Client: A tryptophan on a loop stands out at this site on the target, a gamma-glutamylcyclotransferase family protein. The target sequence is: MMSDLLFVYGALRKGASNNWRMEGACCLGSAEVLGILVKIDWYPGLVLKGDTRVKGEVYEVGADLLKKLDKFEGIGSQDEVEAEYHRIRIDVSLREEPTKAWVYEWLKGIEDYEVVHSGDWLSAMESDA

The starting minibinder, 82 residues long, is: GRILEEETAEEIIARIPRMSRAELEALLAEADADVPSVDREFVAAVDEKPGPEGEAEVRRFRRQLRELRSIIYRTKRQLSAQ

The two are predicted to dock like this:
């Protein structure tokens, strides 16, 4: 059975609060996507429009882990209040090579949130300290 | 008892700007202490509870964990601002 690739840009990144949820998955390295990264609260949102190089990593995840991550992120919830993200497959730049990976894209509006202009969630959280 | 059993997250967050340093430090300690047990329940609901009842528990604990972490984040920011 083929593994899935997942691009993480926020709380699941190495050094972030939820990285422990990635235990057992293999990190394939640093990656980037083009988009807009916003600061929702202690966690970010990414929309796949705009010109910011949003920094992250790609993990190789098994189907069981991906199913659990979907539940942690509220994917497929029938409660519209909890449905903040959808999972979509996109091209990412993994170590400067294009590859297909899943990403959790923010579904709500972004107009009320601070834009993370650096595209780097970890740097943004360190600056807030 | 857990802090969200006694007050809503909205009520707690509304108080943060007016809390003393001692009160903020106590809140941070209480919220930090609650996170591991709520997270264990969240993980258990995800792993072990199929069906609509399990889905409701996942939503409930996801919300509680998200709220606890928001309280922690905002309390730390307030402490840094003092």
């Amino acid at each position: 059975m083929m593994s899935d690739l997942l691009f993480v840009y926020g709380a699941l990144r190495k050094g972030a609060s939820n990285n422990w949820r990635m235990e057992g998955a293999c990190c394939l390295g640093s990656a980037e996507v083009l988009g807009i990264l916003v600061k929702i609260d202690w966690y970010p949102g990414l929309v796949l429009k705009g010109d910011t190089r949003v920094k992250g990593e790609v993990y190789e995840v098994g189907a069981d882990l991906l199913k659990k991550l979907d539940k942690f992120e509220g994917i497929g919830s029938q409660d519209e209040v909890e449905a903040e993200y959808h999972r979509i497959r996109i091209d990412v730049s993994l170590r400067e090579e294009p590859t297909k990976a899943w990403v959790y894209e923010w579904l709500k509006g972004i107009e009320d949130y601070e834009v993370v202009h650096s595209g780097d969630w970890l740097s943004a959280m360190e600056s807030d300290a | 008892g857990r802090i969200l059993e006694e007050e809503t997250a909205e009520e707690i967050i509304a108080r943060i700007p007016r809390m003393s340093r001692a009160e903020l430090e106590a809140l941070l300690a209480e919220a930090d202490a609650d996170v591991p047990s709520v997270d264990r329940e969240f993980v258990a609901a995800v792993d072990e509870k199929p069906g609509p009842e399990g889905e409701a528990e996942v939503r409930r604990f996801r919300r509680q964990l998200r709220e606890l972490r928001s309280i922690i984040y905002r309390t730390k920011r307030q402490l840094s601002a003092q």

How does it meet that tryptophan?

Consultant: That is the target's Trp42, and the binder's third helix surrounds it with Arg66, Arg69 and Tyr73. Arginines along that helix also pair with the target's Asp41, Glu82 and Glu84, while the second helix covers the target's Trp20, Arg21, Lys68, Lys71 and Phe72. Every structure and effect on binding we discuss is computed, not measured.

Client: With the start as the running best, what does changing the binder's arginine 77 to asparagine do?

Consultant: It is expected to reduce affinity sharply. Arg77, on the third helix, only grazes the target's Asp128, yet the variant has no reliable predicted binding mode. That faint contact does not explain so large a loss, though asparagine's poor fit in helices may contribute.

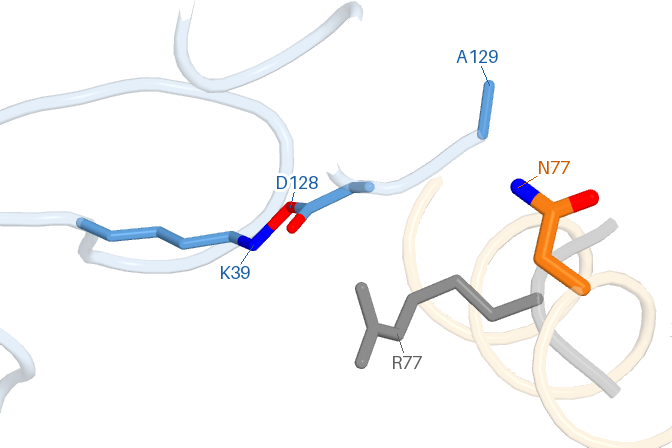
Arginine 77 to asparagine, laid onto the earlier pose near the target's Lys39, Asp128 and Ala129, with the old side chain gray, the new one orange and target residues blue. Throughout, dashed lines are the polar contacts of just the one model drawn; some don't hold up in repeat predictions, and the text doesn't count them.

Client: What about threonine 75 to isoleucine?

Consultant: That replacement is computed to be unfavorable. Neither side chain keeps a lasting contact with the target from this third-helix position, so the interface offers no explanation.

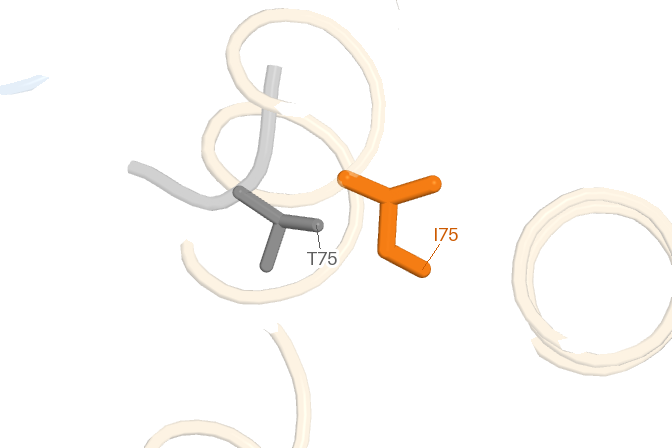
Threonine 75 to isoleucine, with no target residue near enough to draw.

Client: And serine 70 to tyrosine?

Consultant: A large reduction in affinity is expected. Ser70, on the third helix, hydrogen-bonds to the target's Asp41, whereas the tyrosine variant cannot be placed on the target with confidence. A bulky ring probably lacks room where a small hydroxyl fits.

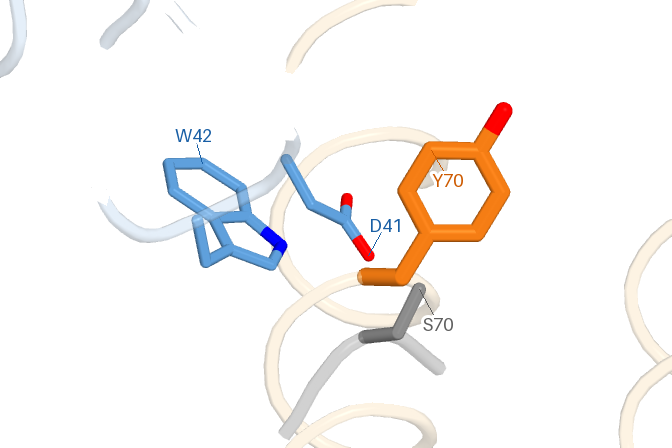
Serine 70 to tyrosine, beside the target's Asp41 and Trp42.

Client: How does serine 80 to alanine fare?

Consultant: It is expected to enhance affinity greatly, and this variant becomes the running best. Near the end of the third helix, Ser80 brushes the target's Ala129, and Ala80 brushes Asp128 instead. Elsewhere, the binder's Val43 gains contact with the target's Trp20. Alanine may steady the helix, but these small shifts hardly account for the size of the gain.

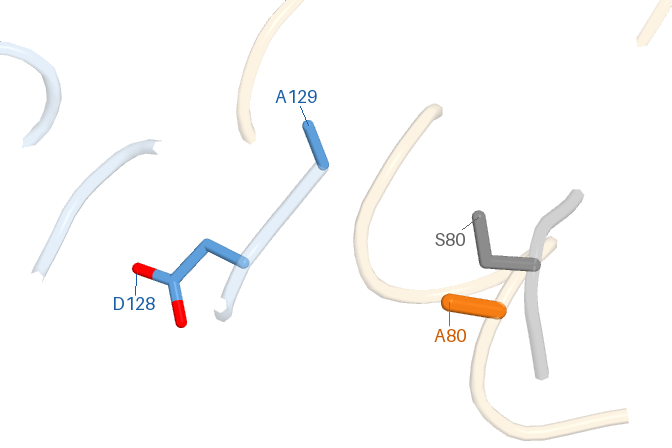
Serine 80 to alanine, with the target's Asp128 and Ala129.

Client: Suppose arginine 66 to proline comes with serine 70 to valine.

Consultant: The pair is computed to be strongly unfavorable. In the running best, Arg66 lies against the target's Trp42 and Tyr43, with a backbone hydrogen bond to Trp42 and a salt bridge to Glu84, while Ser70 bonds to the target's Asp41. No dependable complex emerges for the variant. Proline can kink a helix and valine has no hydroxyl, so either could be responsible.

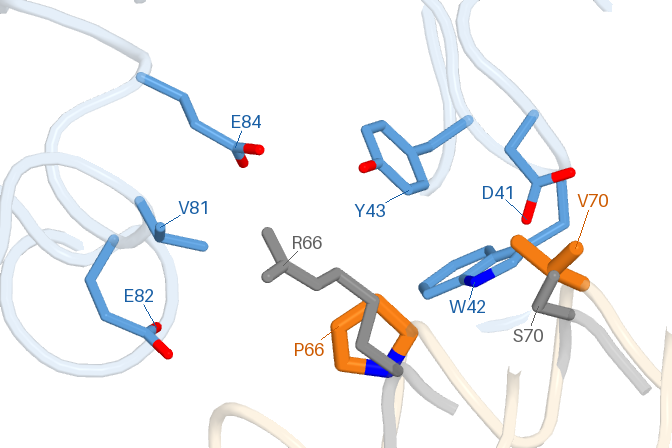
Arginine 66 to proline and serine 70 to valine, overlaid on the earlier pose near the target's Asp41, Trp42, Tyr43 and Glu84.

Client: What happens with valine 43 to isoleucine?

Consultant: Expected affinity falls steeply. Val43, on the second helix, rests against the target's Trp20 and Phe72, but Ile43 holds no stable contact. The binder's Phe42 also leaves the target's Arg21, and its Arg62 switches hydrogen bonds from the target's Lys71 backbone to those of Phe72 and Glu73. One extra carbon may be enough to unseat the helix.

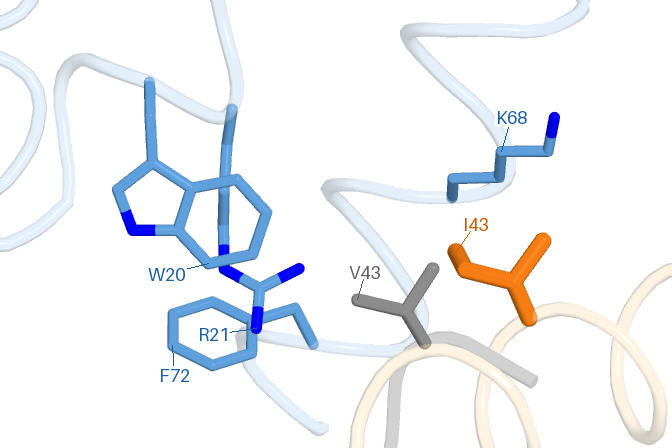
Valine 43 to isoleucine, among the target's Trp20, Arg21, Lys68 and Phe72.

Client: And arginine 69 to histidine?

Consultant: This is computed to be favorable, so His69 joins Ala80 in the running best. Arg69 hydrogen-bonds to the target's Ser17 and Asn18 and leans on Trp42, but sits close to the target's positively charged Arg21. Histidine keeps the Asn18 bond and Trp42 contact, plausibly without that repulsion. The second helix also shifts its packing, gaining contacts with the target's Lys67, Lys68 and Lys71 and losing some with Trp20, Arg21 and Phe72.

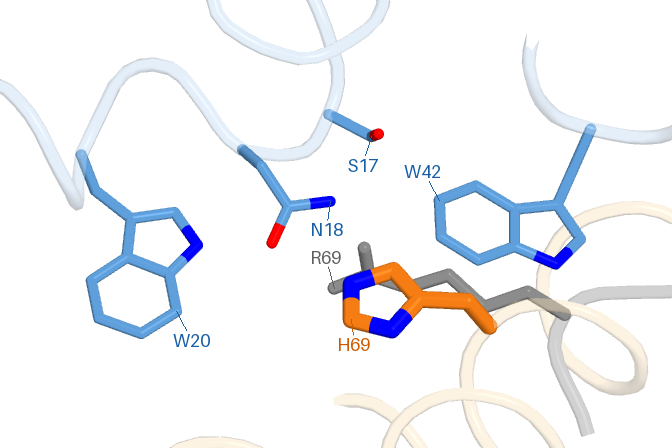
Arginine 69 to histidine, with the target's Ser17, Asn18, Trp20 and Trp42.

Client: What of aspartate 39 to leucine together with histidine 69 to leucine?

Consultant: Together they are expected to reduce affinity severely, leaving the bound arrangement uncertain. Asp39, on the second helix, touches the target's Trp20 and forms a salt bridge with Arg21, while His69 bonds to the target's Asn18. Leucine can supply neither polar interaction, although the two effects cannot be separated here.

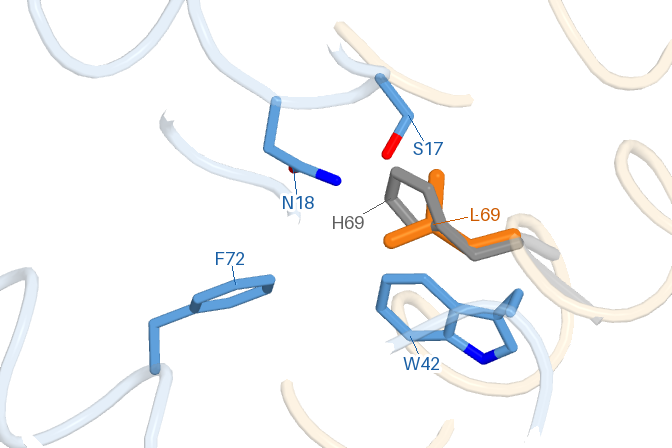
Histidine 69 to leucine, superposed on the earlier pose by the target's Ser17, Asn18, Trp42 and Phe72.

Client: How about arginine 62 to asparagine?

Consultant: It is computed to be unfavorable. From the third helix, Arg62 hydrogen-bonds to the backbone of the target's Phe72 and Glu73, lies against Phe72 and Gly74, and pairs with Glu82. Asn62 retains only the Phe72 interactions, presumably because it is shorter and uncharged. The binder also loses Leu65's contact with the target's Phe72 and Arg66's hydrogen bond to the target's Tyr43.

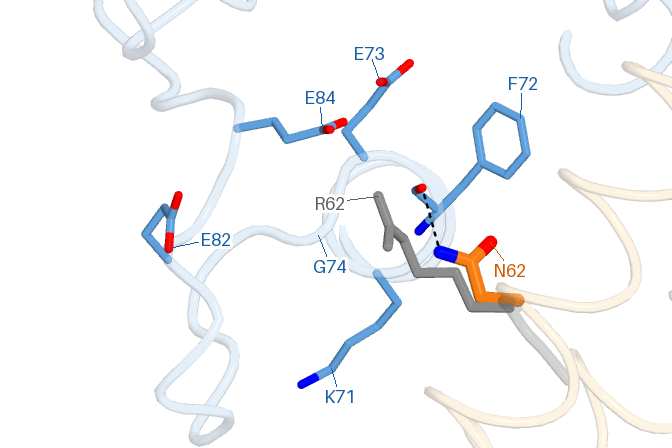
Arginine 62 to asparagine, facing the target's Phe72, Glu73, Gly74 and Glu82.

Client: Take arginine 66 to tyrosine plus arginine 74 to tyrosine.

Consultant: That variant is expected to reduce affinity greatly. These third-helix arginines form salt bridges with the target's Glu84 and Asp41, respectively, and with tyrosines there the binder finds no convincing placement. Removing two positive charges opposite acidic loops is a likely cause, but neither replacement is isolated.

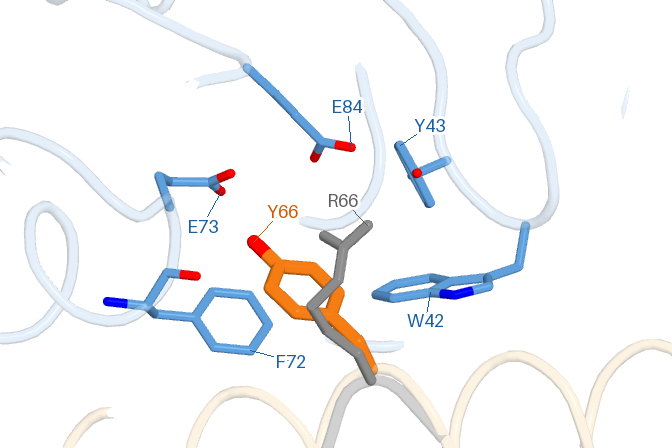
Arginine 66 to tyrosine, laid onto the earlier pose near the target's Trp42, Tyr43 and Glu84.

Client: What does histidine 69 to tryptophan give?

Consultant: Reduced affinity is expected. Trp69 spreads over the target's Ser17, Asn18 and Trp42 but lacks histidine's hydrogen bond to Asn18, and the binder's Leu65 comes away from the target's Phe72. Extra surface apparently does not make up for those losses.

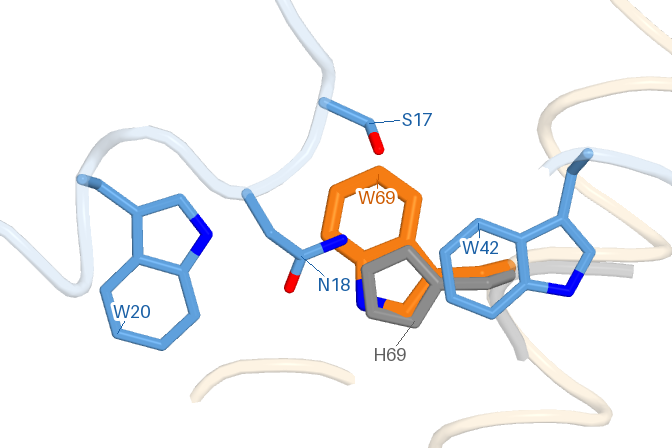
Histidine 69 to tryptophan, beside the target's Ser17, Asn18, Trp20 and Trp42.

Client: And phenylalanine 42 to valine with alanine 80 to glycine?

Consultant: The combination is computed to be highly unfavorable. On the second helix, the binder's Phe42 spans the target's Lys71 and Phe72, while Val42 reaches only Phe72. That helix also loses contacts with the target's Lys67 and Lys68, including a salt bridge from the binder's Asp47. Gly80 gives up a light touch on the target's Ala129 and may loosen its own helix, so both replacements could contribute.

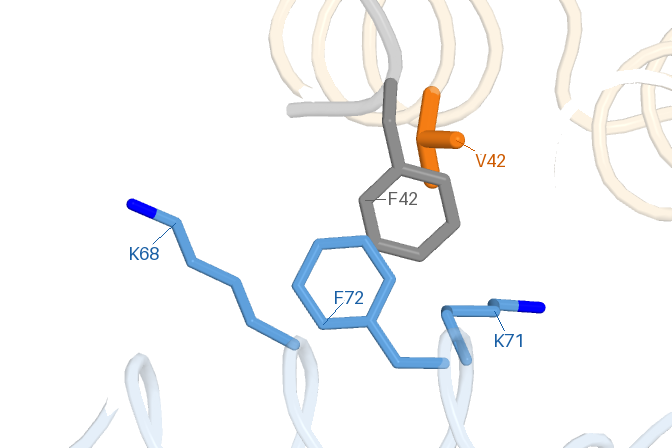
Phenylalanine 42 to valine, with the target's Lys68, Lys71 and Phe72.

Client: Where does arginine 62 to serine come out?

Consultant: It is expected to reduce affinity. Ser62 merely skims the target's Lys71 and Phe72, without arginine's backbone bonds or salt bridge. The binder's Arg66 now bonds to the target's Phe72 backbone, abandoning Tyr43 and Glu84. As with asparagine, a short neutral side chain seems to disturb its neighbor too.

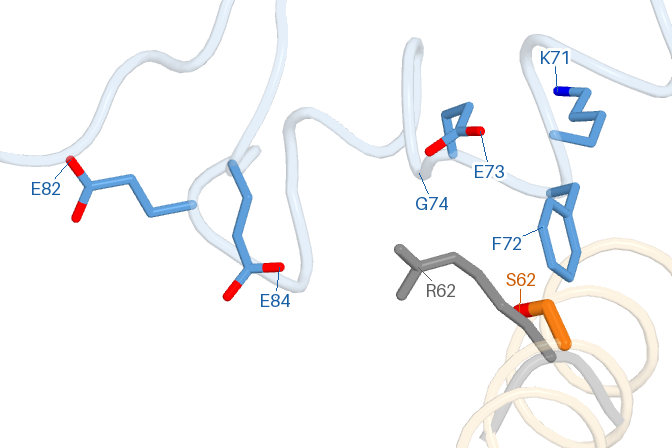
Arginine 62 to serine, near the target's Lys71, Phe72, Glu82 and Glu84.

Client: Consider leucine 65 to phenylalanine alongside histidine 69 to glutamate.

Consultant: The computed effect is unfavorable. Leu65, on the third helix, touches only the target's Phe72, and Phe65 adds Asn18, Trp20 and Trp42. Glu69 preserves histidine's bond to the target's Asn18 and its contact with Trp42. The contacts therefore do not explain the loss, and either the added bulk or the new charge might be at fault.

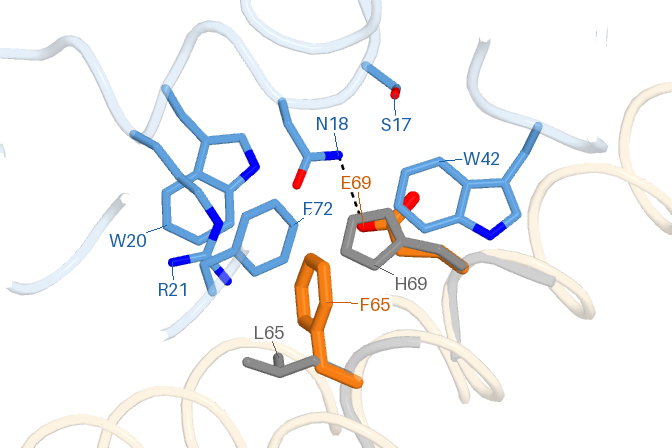
Leucine 65 to phenylalanine and histidine 69 to glutamate, among the target's Asn18, Trp20, Trp42 and Phe72.

Client: What about alanine 80 to serine?

Consultant: Affinity is expected to stay about the same, and Ala80 remains. Serine sits more fully against the target's Ala129. The binder's Arg66 gains a backbone hydrogen bond to the target's Trp42, while its Arg62 loses one to the target's Glu73. Since this reversal is neutral with His69 present, alanine's earlier advantage may depend on context.

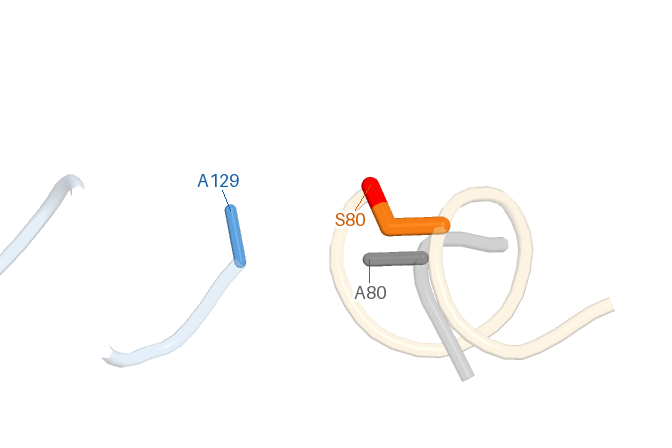
Alanine 80 to serine, next to the target's Ala129.

Client: And phenylalanine 42 to glutamine?

Consultant: It is computed to be very unfavorable. The binder's ring lies across the target's Lys71 and Phe72, and with glutamine there is no trustworthy bound structure. This single replacement suggests that the patch needs a large nonpolar partner.

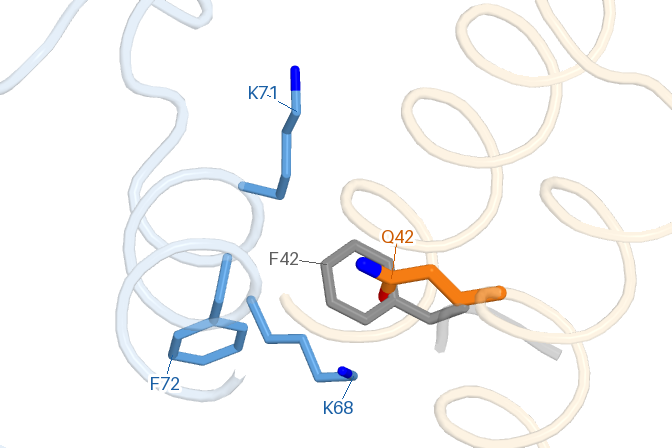
Phenylalanine 42 to glutamine, overlaid on the earlier pose by the target's Lys68, Lys71 and Phe72.

Client: How do phenylalanine 42 to tyrosine and leucine 65 to proline do together?

Consultant: They are expected to reduce affinity markedly. Both original side chains meet the target's Phe72, and the variant's position on the target is unresolved. Proline may break the third helix, or tyrosine's hydroxyl may be awkward to bury, so tyrosine alone cannot be judged.

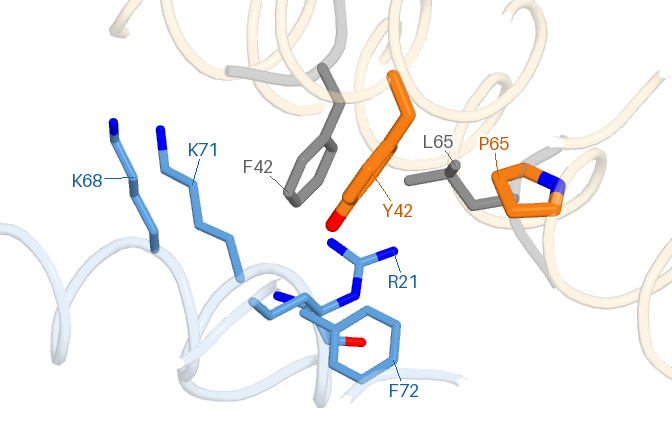
Phenylalanine 42 to tyrosine and leucine 65 to proline, superposed on the earlier pose near the target's Arg21, Lys68, Lys71 and Phe72.

Client: What comes of valine 46 to isoleucine with histidine 69 to asparagine?

Consultant: This pair is expected to enhance affinity and becomes the running best. On the second helix, Val46 touches the target's Lys67 and Lys71, and Ile46 adds Lys68, plausibly by covering more of the lysines' hydrocarbon stems. Asn69 keeps the bond to the target's Asn18 and the contact with Trp42. The binder's Val35 now meets the target's Trp20, though its Arg62 loses the Glu73 bond and Glu82 salt bridge. Neither replacement can take the credit alone.

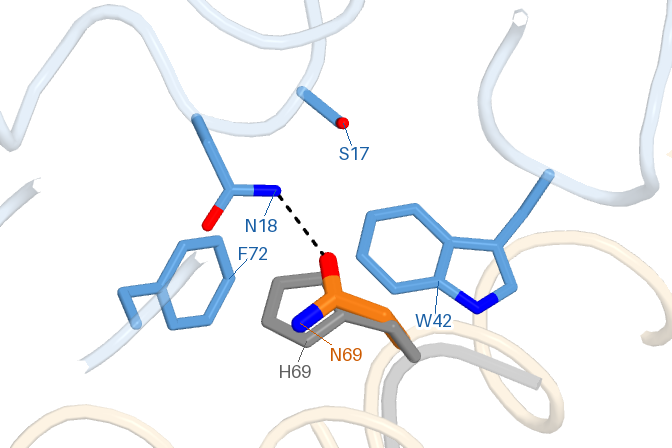
Histidine 69 to asparagine, with the target's Ser17, Asn18, Trp42 and Phe72.

Client: Which design is best overall?

Consultant: That very variant, whose sequence is: GRILEEETAEEIIARIPRMSRAELEALLAEADADVPSVDREFVAAIDEKPGPEGEAEVRRFRRQLRELNSIIYRTKRQLAAQ

Relative to the start, it carries valine 46 to isoleucine, arginine 69 to asparagine and serine 80 to alanine. Together they are expected to enhance affinity greatly, and the interface is predicted with confidence.

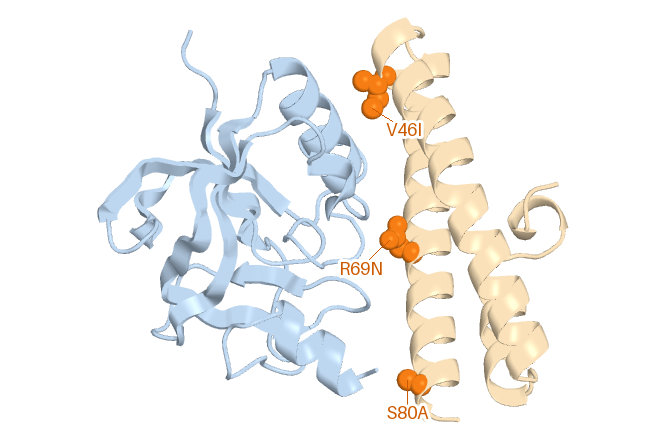
The whole final complex, with the target pale blue, the binder pale orange and side chains that differ from the start as orange spheres.

Client: So what does this target want from a binder?

Consultant: On the binder's second helix, the predictions favor a closely fitted nonpolar face against the target's Phe72 and nearby lysines: phenylalanine at 42, valine rather than isoleucine at 43, and isoleucine at 46, at least alongside Asn69. Flanking them, Asp39 and Asp47 pair with the target's Arg21 and Lys68.

On the third helix, they favor arginines at 62, 66 and 74 facing the target's acidic loops, with the most direct evidence at 62. Tyr73 covers the target's Trp42 and Met125, though no variant tests it. Position 69 appears to suit a compact, neutral side chain that hydrogen-bonds to the target's Asn18. The predictions also favor keeping the binder's Ser70, Thr75 and Arg77, with alanine or serine at 80.

They argue against bulky rings at binder position 70, tryptophan at 69, short neutral side chains at 62 and glutamine at 42. Prolines within the third helix also look risky, although they appear only in paired replacements.